Scientist: The target is a sulfhydryl oxidase from Klosneuvirinae, possibly just one domain of it. Its sequence is: MRPEVWGPHAWIFLHSITMNYPDKPSNQDKKEMKDFFSSLKYVLPCDKCSKNLQKHMIKYPLTDNVLSSRDSLIRWLIDIHNEVNRDNNKPIYSYSTAKNKLENLYK

The starting design, a 64-residue minibinder, is: MEESRKLLSKMKRVVKKLIRSSKNKELIEDAIEFFEYILEYNFDEEIKELIASILKAIKAAAKK

Predicted starting complex, target first:
């Protein structure tokens, strides 16, 4: 399966997960979200994509600070998405531009 | 395999919460499309069953 077929659906889904994260997450919310993103390596339908995601998560680790708010989690995934797009010679977007696009889609 | 099973059941919970809180039909359709592509990938049968369970939960949550 080619990434250009499933990729757009996956990114909308993943960004929607971060958009739905609580503004003031509990410890349970943080653990649940960390476990969620840790599971992605088992479900991406592309071994190369899974390995690249893990590389980018090393560069942009999912830390307690990142998990401390919805805004920081959204920013984190946008940074990951931009790294993936850079690897594929696709456009990258600033945080504000990317978040505005997501807000239009999420609602 | 036990670690992957635990992580996938946690994924299912997160996805159910998202779908239940969303009124965005397009988001729900994108989630379904993504998991249908995952299910077509050549994973072992245990992972496929877990992914199919997640997809079933998405479709059930979307009806509510």
């Amino acid at each position: 399966m080619r990434p250009e077929v499933w990729g757009p659906h996956a990114w909308i889904f993943l960004h929607s997960i971060t958009m739905n994260y609580p503004d003031k997450p509990s410890n349970q919310d943080k653990k649940e979200m960390k476990d969620f993103f840790s599971s992605l390596k088992y479900v991406l339908p592309c071994d190369k994509c899974s390995k690249n995601l893990q590389k980018h998560m090393i560069k942009y680790p999912l830390t307690d600070n990142v998990l401390s708010s919805r805004d920081s989690l959204i920013r984190w995934l946008i940074d990951i998405h931009n790294e993936v797009n850079r690897d594929n010679n696709k456009p990258i977007y600033s945080y504000s531009t990317a978040k505005n696009k997501l807000e239009n889609l999420y609602k | 395999m036990e670690e992957s099973r635990k992580l996938l059941s946690k994924m299912k919970r997160v996805v159910k919460k998202l779908i239940r809180s969303s009124k965005n039909k397009e988001l729900i359709e994108d989630a379904i499309e993504f998991f249908e592509y995952i299910l077509e990938y050549n994973f072992d049968e245990e992972i496929k069953e877990l992914i199919a369970s997640i997809l079933k939960a998405i479709k059930a949550a979307a009806k509510k």

Where does it sit?

Colleague: Its first two helices cover a largely hydrophobic patch including the target's W6, F13, I17, F36 and V43. Target H9, E32 and D35 lie along the edges. All the structures and outcomes here come from computation, and none has been checked by experiment.

Scientist: Take S4→R, N24→M and F43→N. Binder S4 touches target Y42, N24 hydrogen-bonds to the L105 backbone, and F43 meets Y42 and V43. Is this variant predicted to bind more strongly?

Colleague: No, it appears comparable, so the starting sequence remains the working design. R4 hydrogen-bonds to target Y42's backbone, M24 reaches F13, and N43 loses steady contact. Gains and losses may cancel.

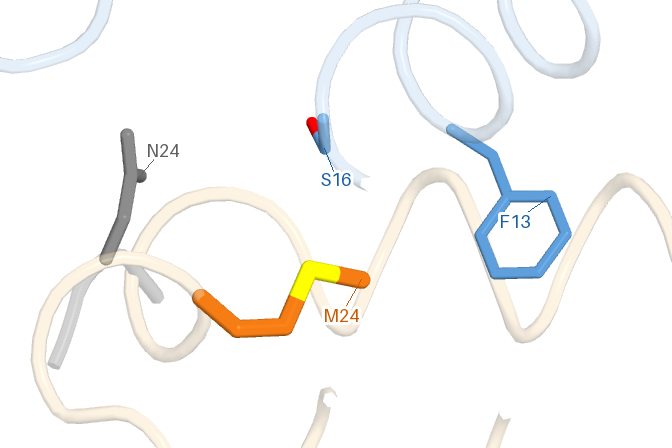
N24→M near target F13 and S16, with the old binder overlaid on the new pose: old side chain gray, new orange, target residues blue. Throughout, dashed lines are the polar contacts of just the one model drawn; the text counts only contacts that most of the models share.

Scientist: Next, I38→L, Y41→F and I51→L. I38 touches target V43 and P45, Y41 meets P45 and C46, and I51 grazes V43. Tighter or looser?

Colleague: Looser, in the prediction, with no reliable placement of the binder. These conservative swaps cluster around target V43 and P45, so shape may matter there, but none can be singled out.

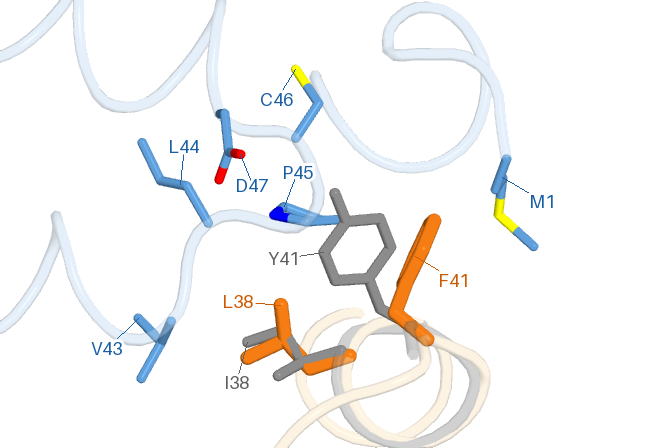
Y41→F and I38→L around target V43, P45 and C46.

Scientist: L18 lies against target F13, S16, I17 and N20. Would I regret ordering L18→F with I38→M?

Colleague: No, predicted binding improves, and this becomes the working design. F18 covers target F13, S16 and I17, while M38 keeps V43. Binder Y41 gains a hydrogen bond to the D47 backbone, and I51 settles against V43. A broader ring and a flexible methionine may fit this greasy surface better.

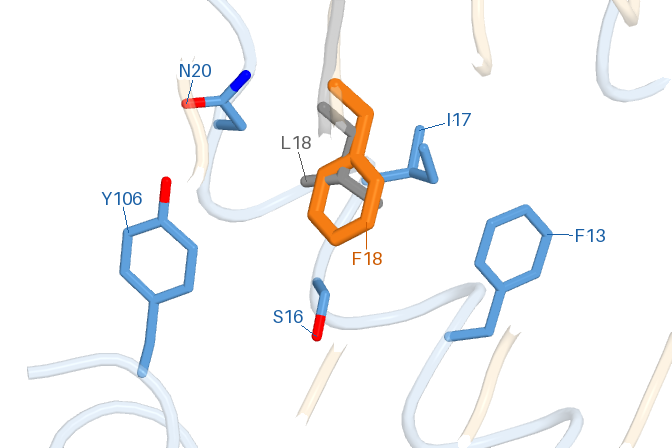
L18→F beside target F13, S16, I17 and N20.

Scientist: Now F35→Q, Y37→D and F43→M. F35 touches target F13, Y37 covers M1, V5 and W6, and F43 meets V43. Gain or loss?

Colleague: A large predicted loss, without a dependable pose. Three aromatic rings go at once, and aspartate probably makes a poor partner for those nonpolar residues.

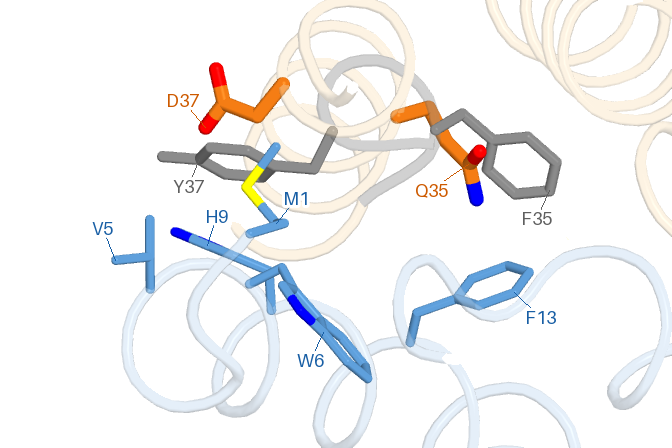
Y37→D and F35→Q, overlaid on the earlier pose, near target M1, V5, W6 and F13.

Scientist: L7 touches target D35, S39 and Y42, and E40 touches M1. If I introduce L7→V, Y37→K and E40→K, does binding go down?

Colleague: Yes, it is predicted to drop. The shorter V7 loses target D35, and K40 only brushes M1. K37 keeps tyrosine's partners, though a thin, charged chain may cover them less well.

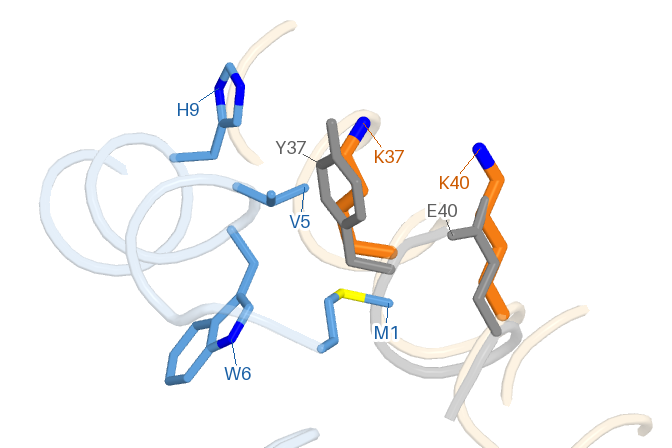
Y37→K and E40→K near target M1, V5 and W6.

Scientist: L8 rests on target V43, and N24 has its bond to L105. With L8→A and N24→E, is binding tightened or loosened?

Colleague: Loosened, by the look of the model. A8 hardly reaches target V43, binder I51 loses it too, and E24 lacks the hydrogen bond. Thinner cover on V43 may matter, since N24→M gave up that bond in a comparable variant.

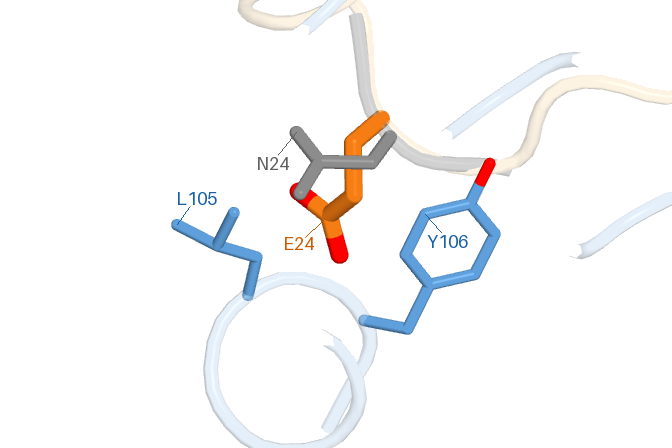
N24→E beside target L105 and Y106.

Scientist: Consider L8→V, K10→L and I51→M. L8 and I51 touch target V43, and K10 forms a salt bridge with D35, close to the like-charged K31. Is stronger binding predicted?

Colleague: No, it appears weaker, and the pose is uncertain. Leucine removes the possible repulsion but also the salt bridge, and valine again shortens position 8. Either could contribute.

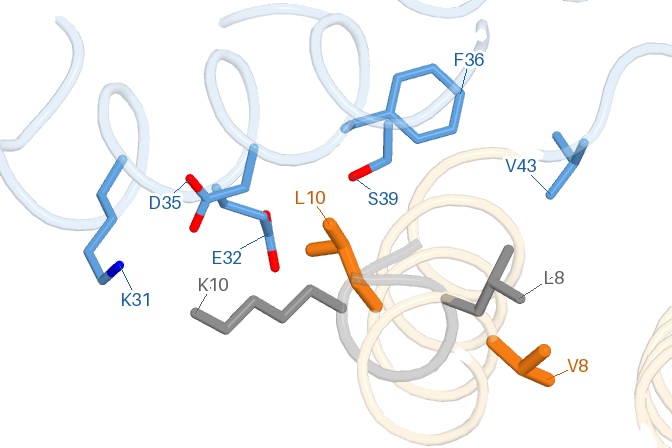
K10→L and L8→V near target K31, D35 and V43.

Scientist: D30 hydrogen-bonds to target H9 and touches I12. Does D30→V, with F35→H and E40→R, bind more tightly or more loosely?

Colleague: Neither; it is modelled to bind about as well, so the working design stays. V30 still meets target H9 and I12, H35 keeps F13, and R40 keeps M1. Binder E33 picks up a hydrogen bond to H9, perhaps compensating.

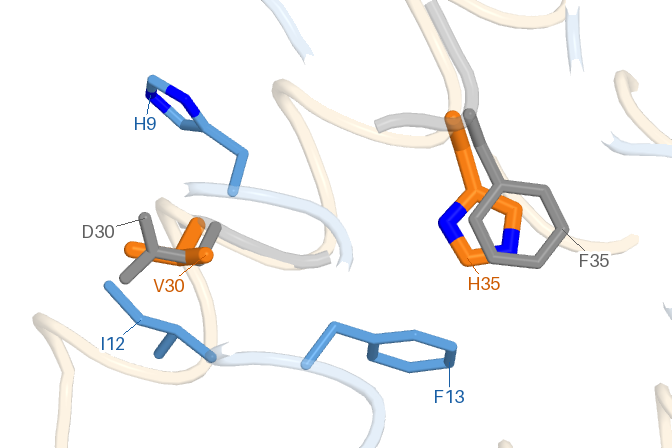
D30→V and F35→H beside target H9, I12 and F13.

Scientist: Would I regret N24→R, F35→L and Y41→E? They replace the bond to target L105, a ring on F13, and the tyrosine touching P45, C46 and D47.

Colleague: Probably; predicted binding gets much worse, with no convincing pose. Glutamate removes a ring from target P45 and could put negative charge near D47, though the other swaps may share the blame.

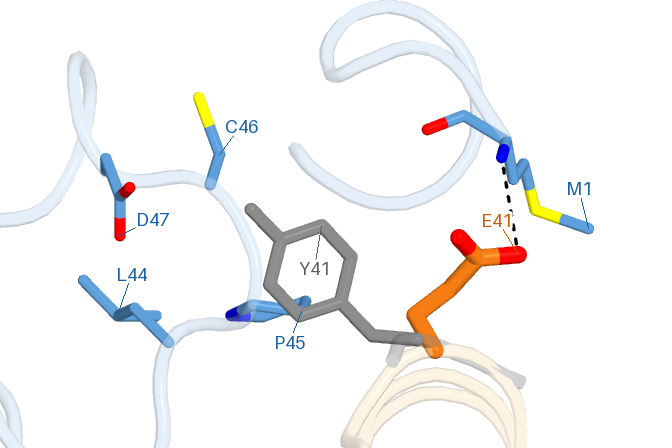
Y41→E near target P45, C46 and D47.

Scientist: S4 sits by target Y42, and M38 by V43. Is S4→R with M38→Y a gain or a loss?

Colleague: A heavy loss in the prediction, and no trustworthy pose emerges. S4→R appeared earlier in a comparable variant, so I suspect tyrosine is too bulky and rigid for position 38.

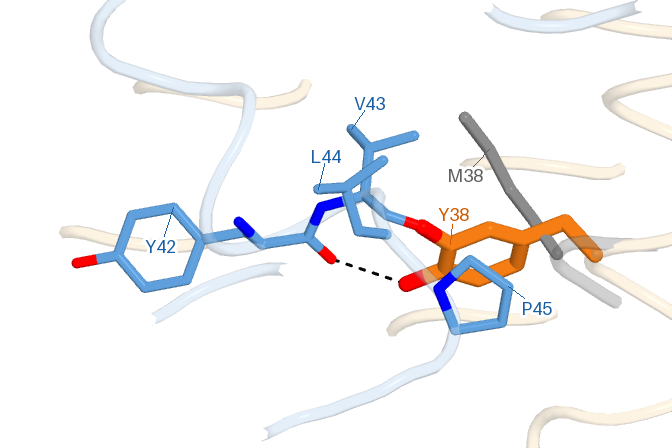
M38→Y near target Y42, V43, L44 and P45.

Scientist: V14 touches target I17, E32 and F36. If I combine V14→L with L7→V and Y41→F, whose old residues meet Y42 and P45 respectively, does binding go down?

Colleague: Yes, the model has it dropping sharply and cannot place the binder with confidence. Leucine may crowd position 14, while valine shortens position 7 and phenylalanine lacks tyrosine's hydroxyl.

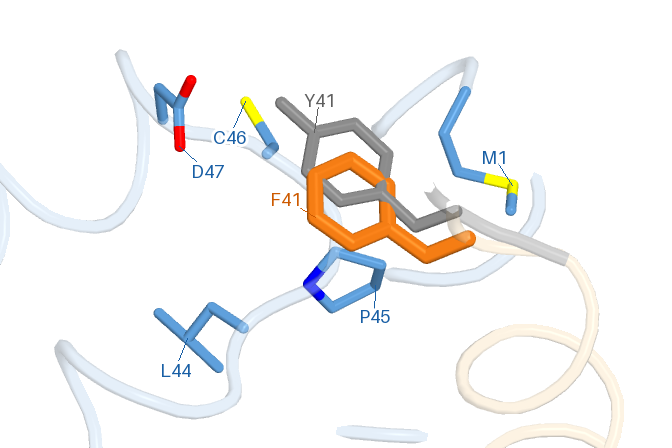
Y41→F near target P45, C46 and D47.

Scientist: F34 lies among target W6, H9, A10, F13 and L44, while L7 and K10 both meet D35. With L7→F, K10→R and F34→Y, is binding tightened or loosened?

Colleague: Loosened, as predicted. R10 keeps the salt bridge, but F7 shifts from target D35 and Y42 toward F36, L40 and V43, and Y34 loses L44. The bulkier F7 may disturb the fit, or the hydroxyl may sit poorly in a nonpolar pocket.

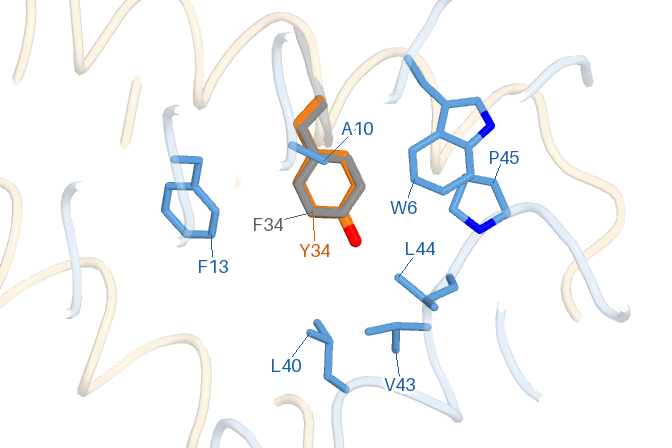
F34→Y among target W6, A10, F13 and L44.

Scientist: M11 touches target F36 and S39, and E33 touches H9. Is M11→W, with E33→Q and Y41→F, predicted to bind more strongly?

Colleague: No, it appears comparable and is not kept. W11 reaches target L40 and V43 and hydrogen-bonds to S39 and the F36 backbone. Q33 keeps H9, while F41 keeps P45 and C46 but loses the D47 bond. Binder L7, F34 and I51 also shed contacts, perhaps offsetting the tryptophan.

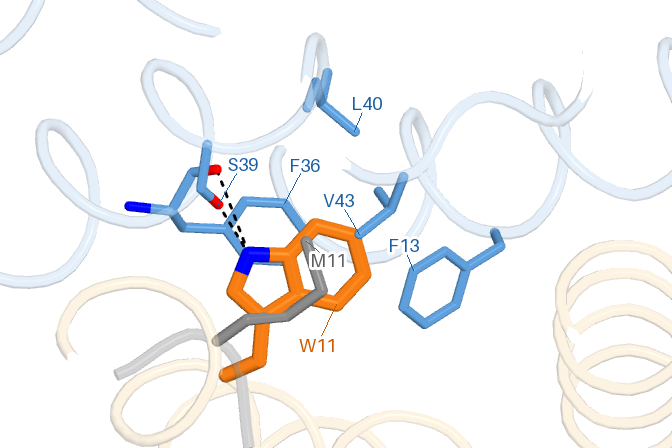
M11→W among target F36, S39, L40 and V43.

Scientist: What about F35→Y, Y41→H and I51→E, where the old residues touch target F13, P45 and V43 respectively? Tighter or looser?

Colleague: Much looser in the model, with no credible pose. All three swaps add polarity beside nonpolar surface. Burying glutamate against target V43 would plausibly be especially costly.

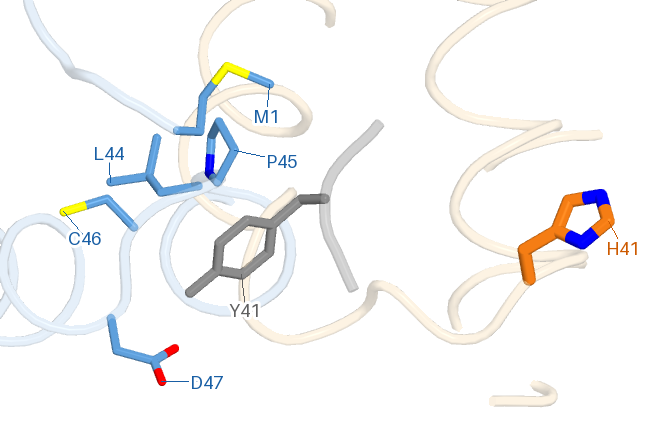
Y41→H, overlaid on the earlier pose, near target P45, C46 and D47.

Scientist: K17 forms salt bridges with target D29 and E32, and F34 has its pocket by W6 and F13. Would I regret K17→H with F34→M?

Colleague: Probably; predicted binding falls steeply, and the pose is unreliable. Histidine is shorter and mostly neutral, so it is unlikely to hold those bridges, and methionine lacks a flat ring for the pocket.

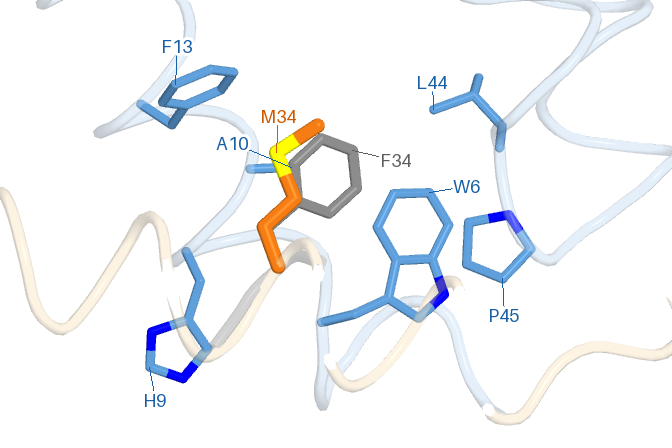
F34→M among target W6, H9, A10 and F13.

Scientist: R13 also pairs with target E32. Is R13→Y, with K17→N and Y41→F, a gain or a loss?

Colleague: Seemingly a loss, going by the prediction. Y13 merely touches target E32, N17 scarcely reaches it, and F41 again lacks the D47 bond. Since Y41→F was tolerated alongside M11→W, the vanished salt bridges are the likelier cause.

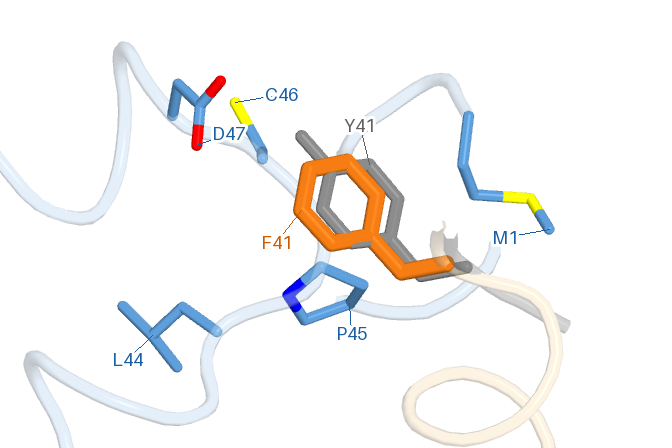
Y41→F beside target P45, C46 and D47.

Scientist: L27 touches target Y106, D30 bonds to H9, and E33 rests against H9. If I introduce L27→I, D30→E and E33→K, does binding go down?

Colleague: No, it is predicted to go up, and all three join the working design. I27 adds target S16, E30 keeps the hydrogen bond, and K33 stays on H9, which binder Y37 now touches too. A snugger fit along this edge may be responsible.

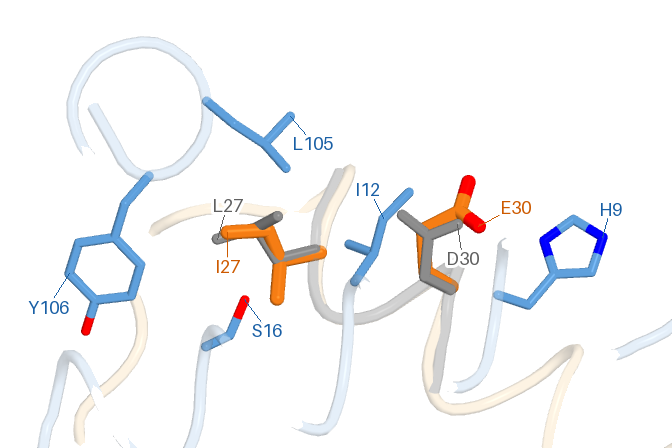
L27→I and D30→E near target H9, I12, S16 and Y106.

Scientist: Now E30→T, A31→I and L50→A. E30 has that bond to target H9, A31 touches F13, and L50 makes no lasting contact. Tightened or loosened?

Colleague: Tightened, according to the model, so these carry forward. T30 gives up the hydrogen bond but still meets target H9 and I12. I31 offers F13 more nonpolar surface, and binder V15 now touches F13 while F18 leaves it. Better filling around that ring is a plausible reason.

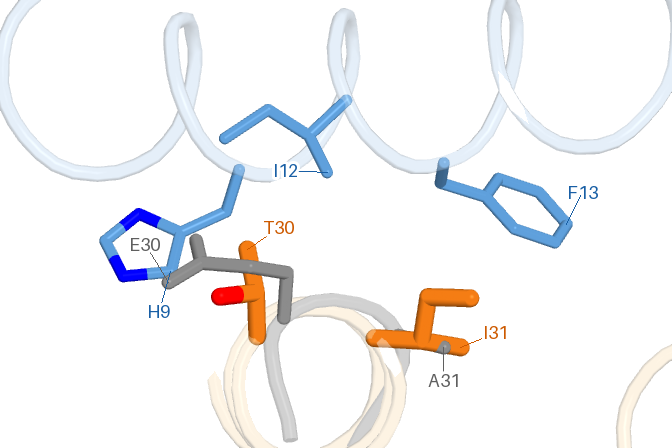
E30→T and A31→I beside target H9, I12 and F13.

Scientist: Take E2→S, I51→L and K64→Q. I51 touches target V43, and the other two have no steady partners. Is stronger binding predicted?

Colleague: Yes, it appears much stronger, and the swaps are kept. L51 stays on target V43, while S2 and Q64 remain off the interface. Binder E3 gains a hydrogen bond to Y42, and M38 reaches P45. Such modest changes don't explain the size of the gain, and I51→L also appeared in an earlier, weaker variant.

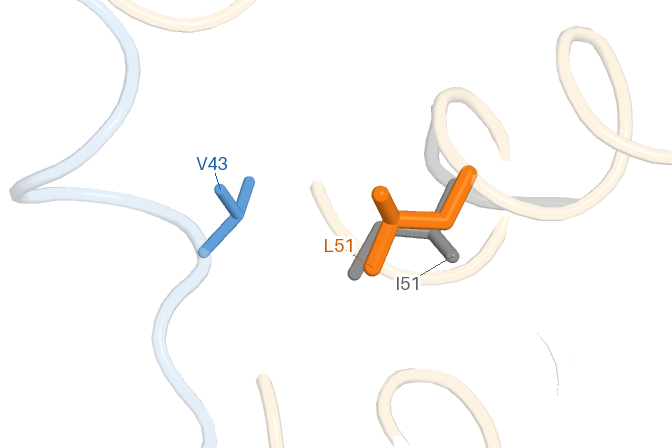
I51→L beside target V43.

Scientist: Which design comes out best overall?

Colleague: That last one, predicted to bind far better than the start, with a confidently modelled interface. Its sequence is: MSESRKLLSKMKRVVKKFIRSSKNKEIIETIIKFFEYMLEYNFDEEIKEALASILKAIKAAAKQ

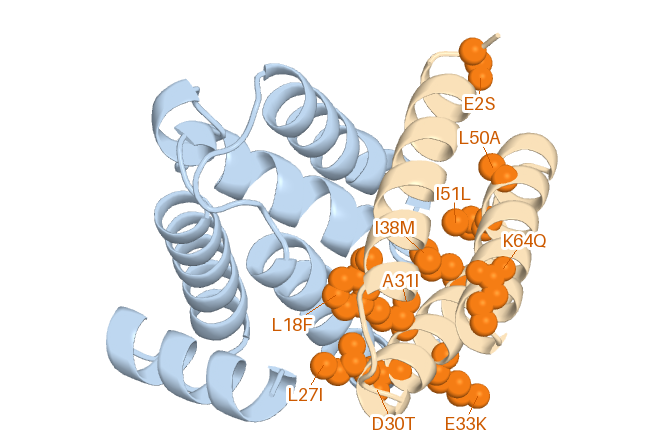
The final complex, target pale blue and binder pale orange, with side chains that differ from the start as orange spheres.

Scientist: So what does this target want from a binder?

Colleague: The predictions favor broad nonpolar cover, although the swaps came in groups, so each preference is an inference. Binder V15, I31, F34 and F35 surround target F13, with F18 alongside on I17 and M11 and V14 on F36. Binder L8, M38 and L51 cover V43, and L7 meets Y42. Aromatic rings suit position 34 in the W6 pocket, 37 over M1 and V5, and 41 against P45. At the rim, positions 13 and 17 favor positive side chains facing target E32, while position 30 can do without a hydrogen bond to H9.

The predictions argue against shortening leucine 7 or 8, putting tyrosine at 38, replacing F34, removing the positive charges at 13 and 17, or placing acidic residues at 37, 41 or 51.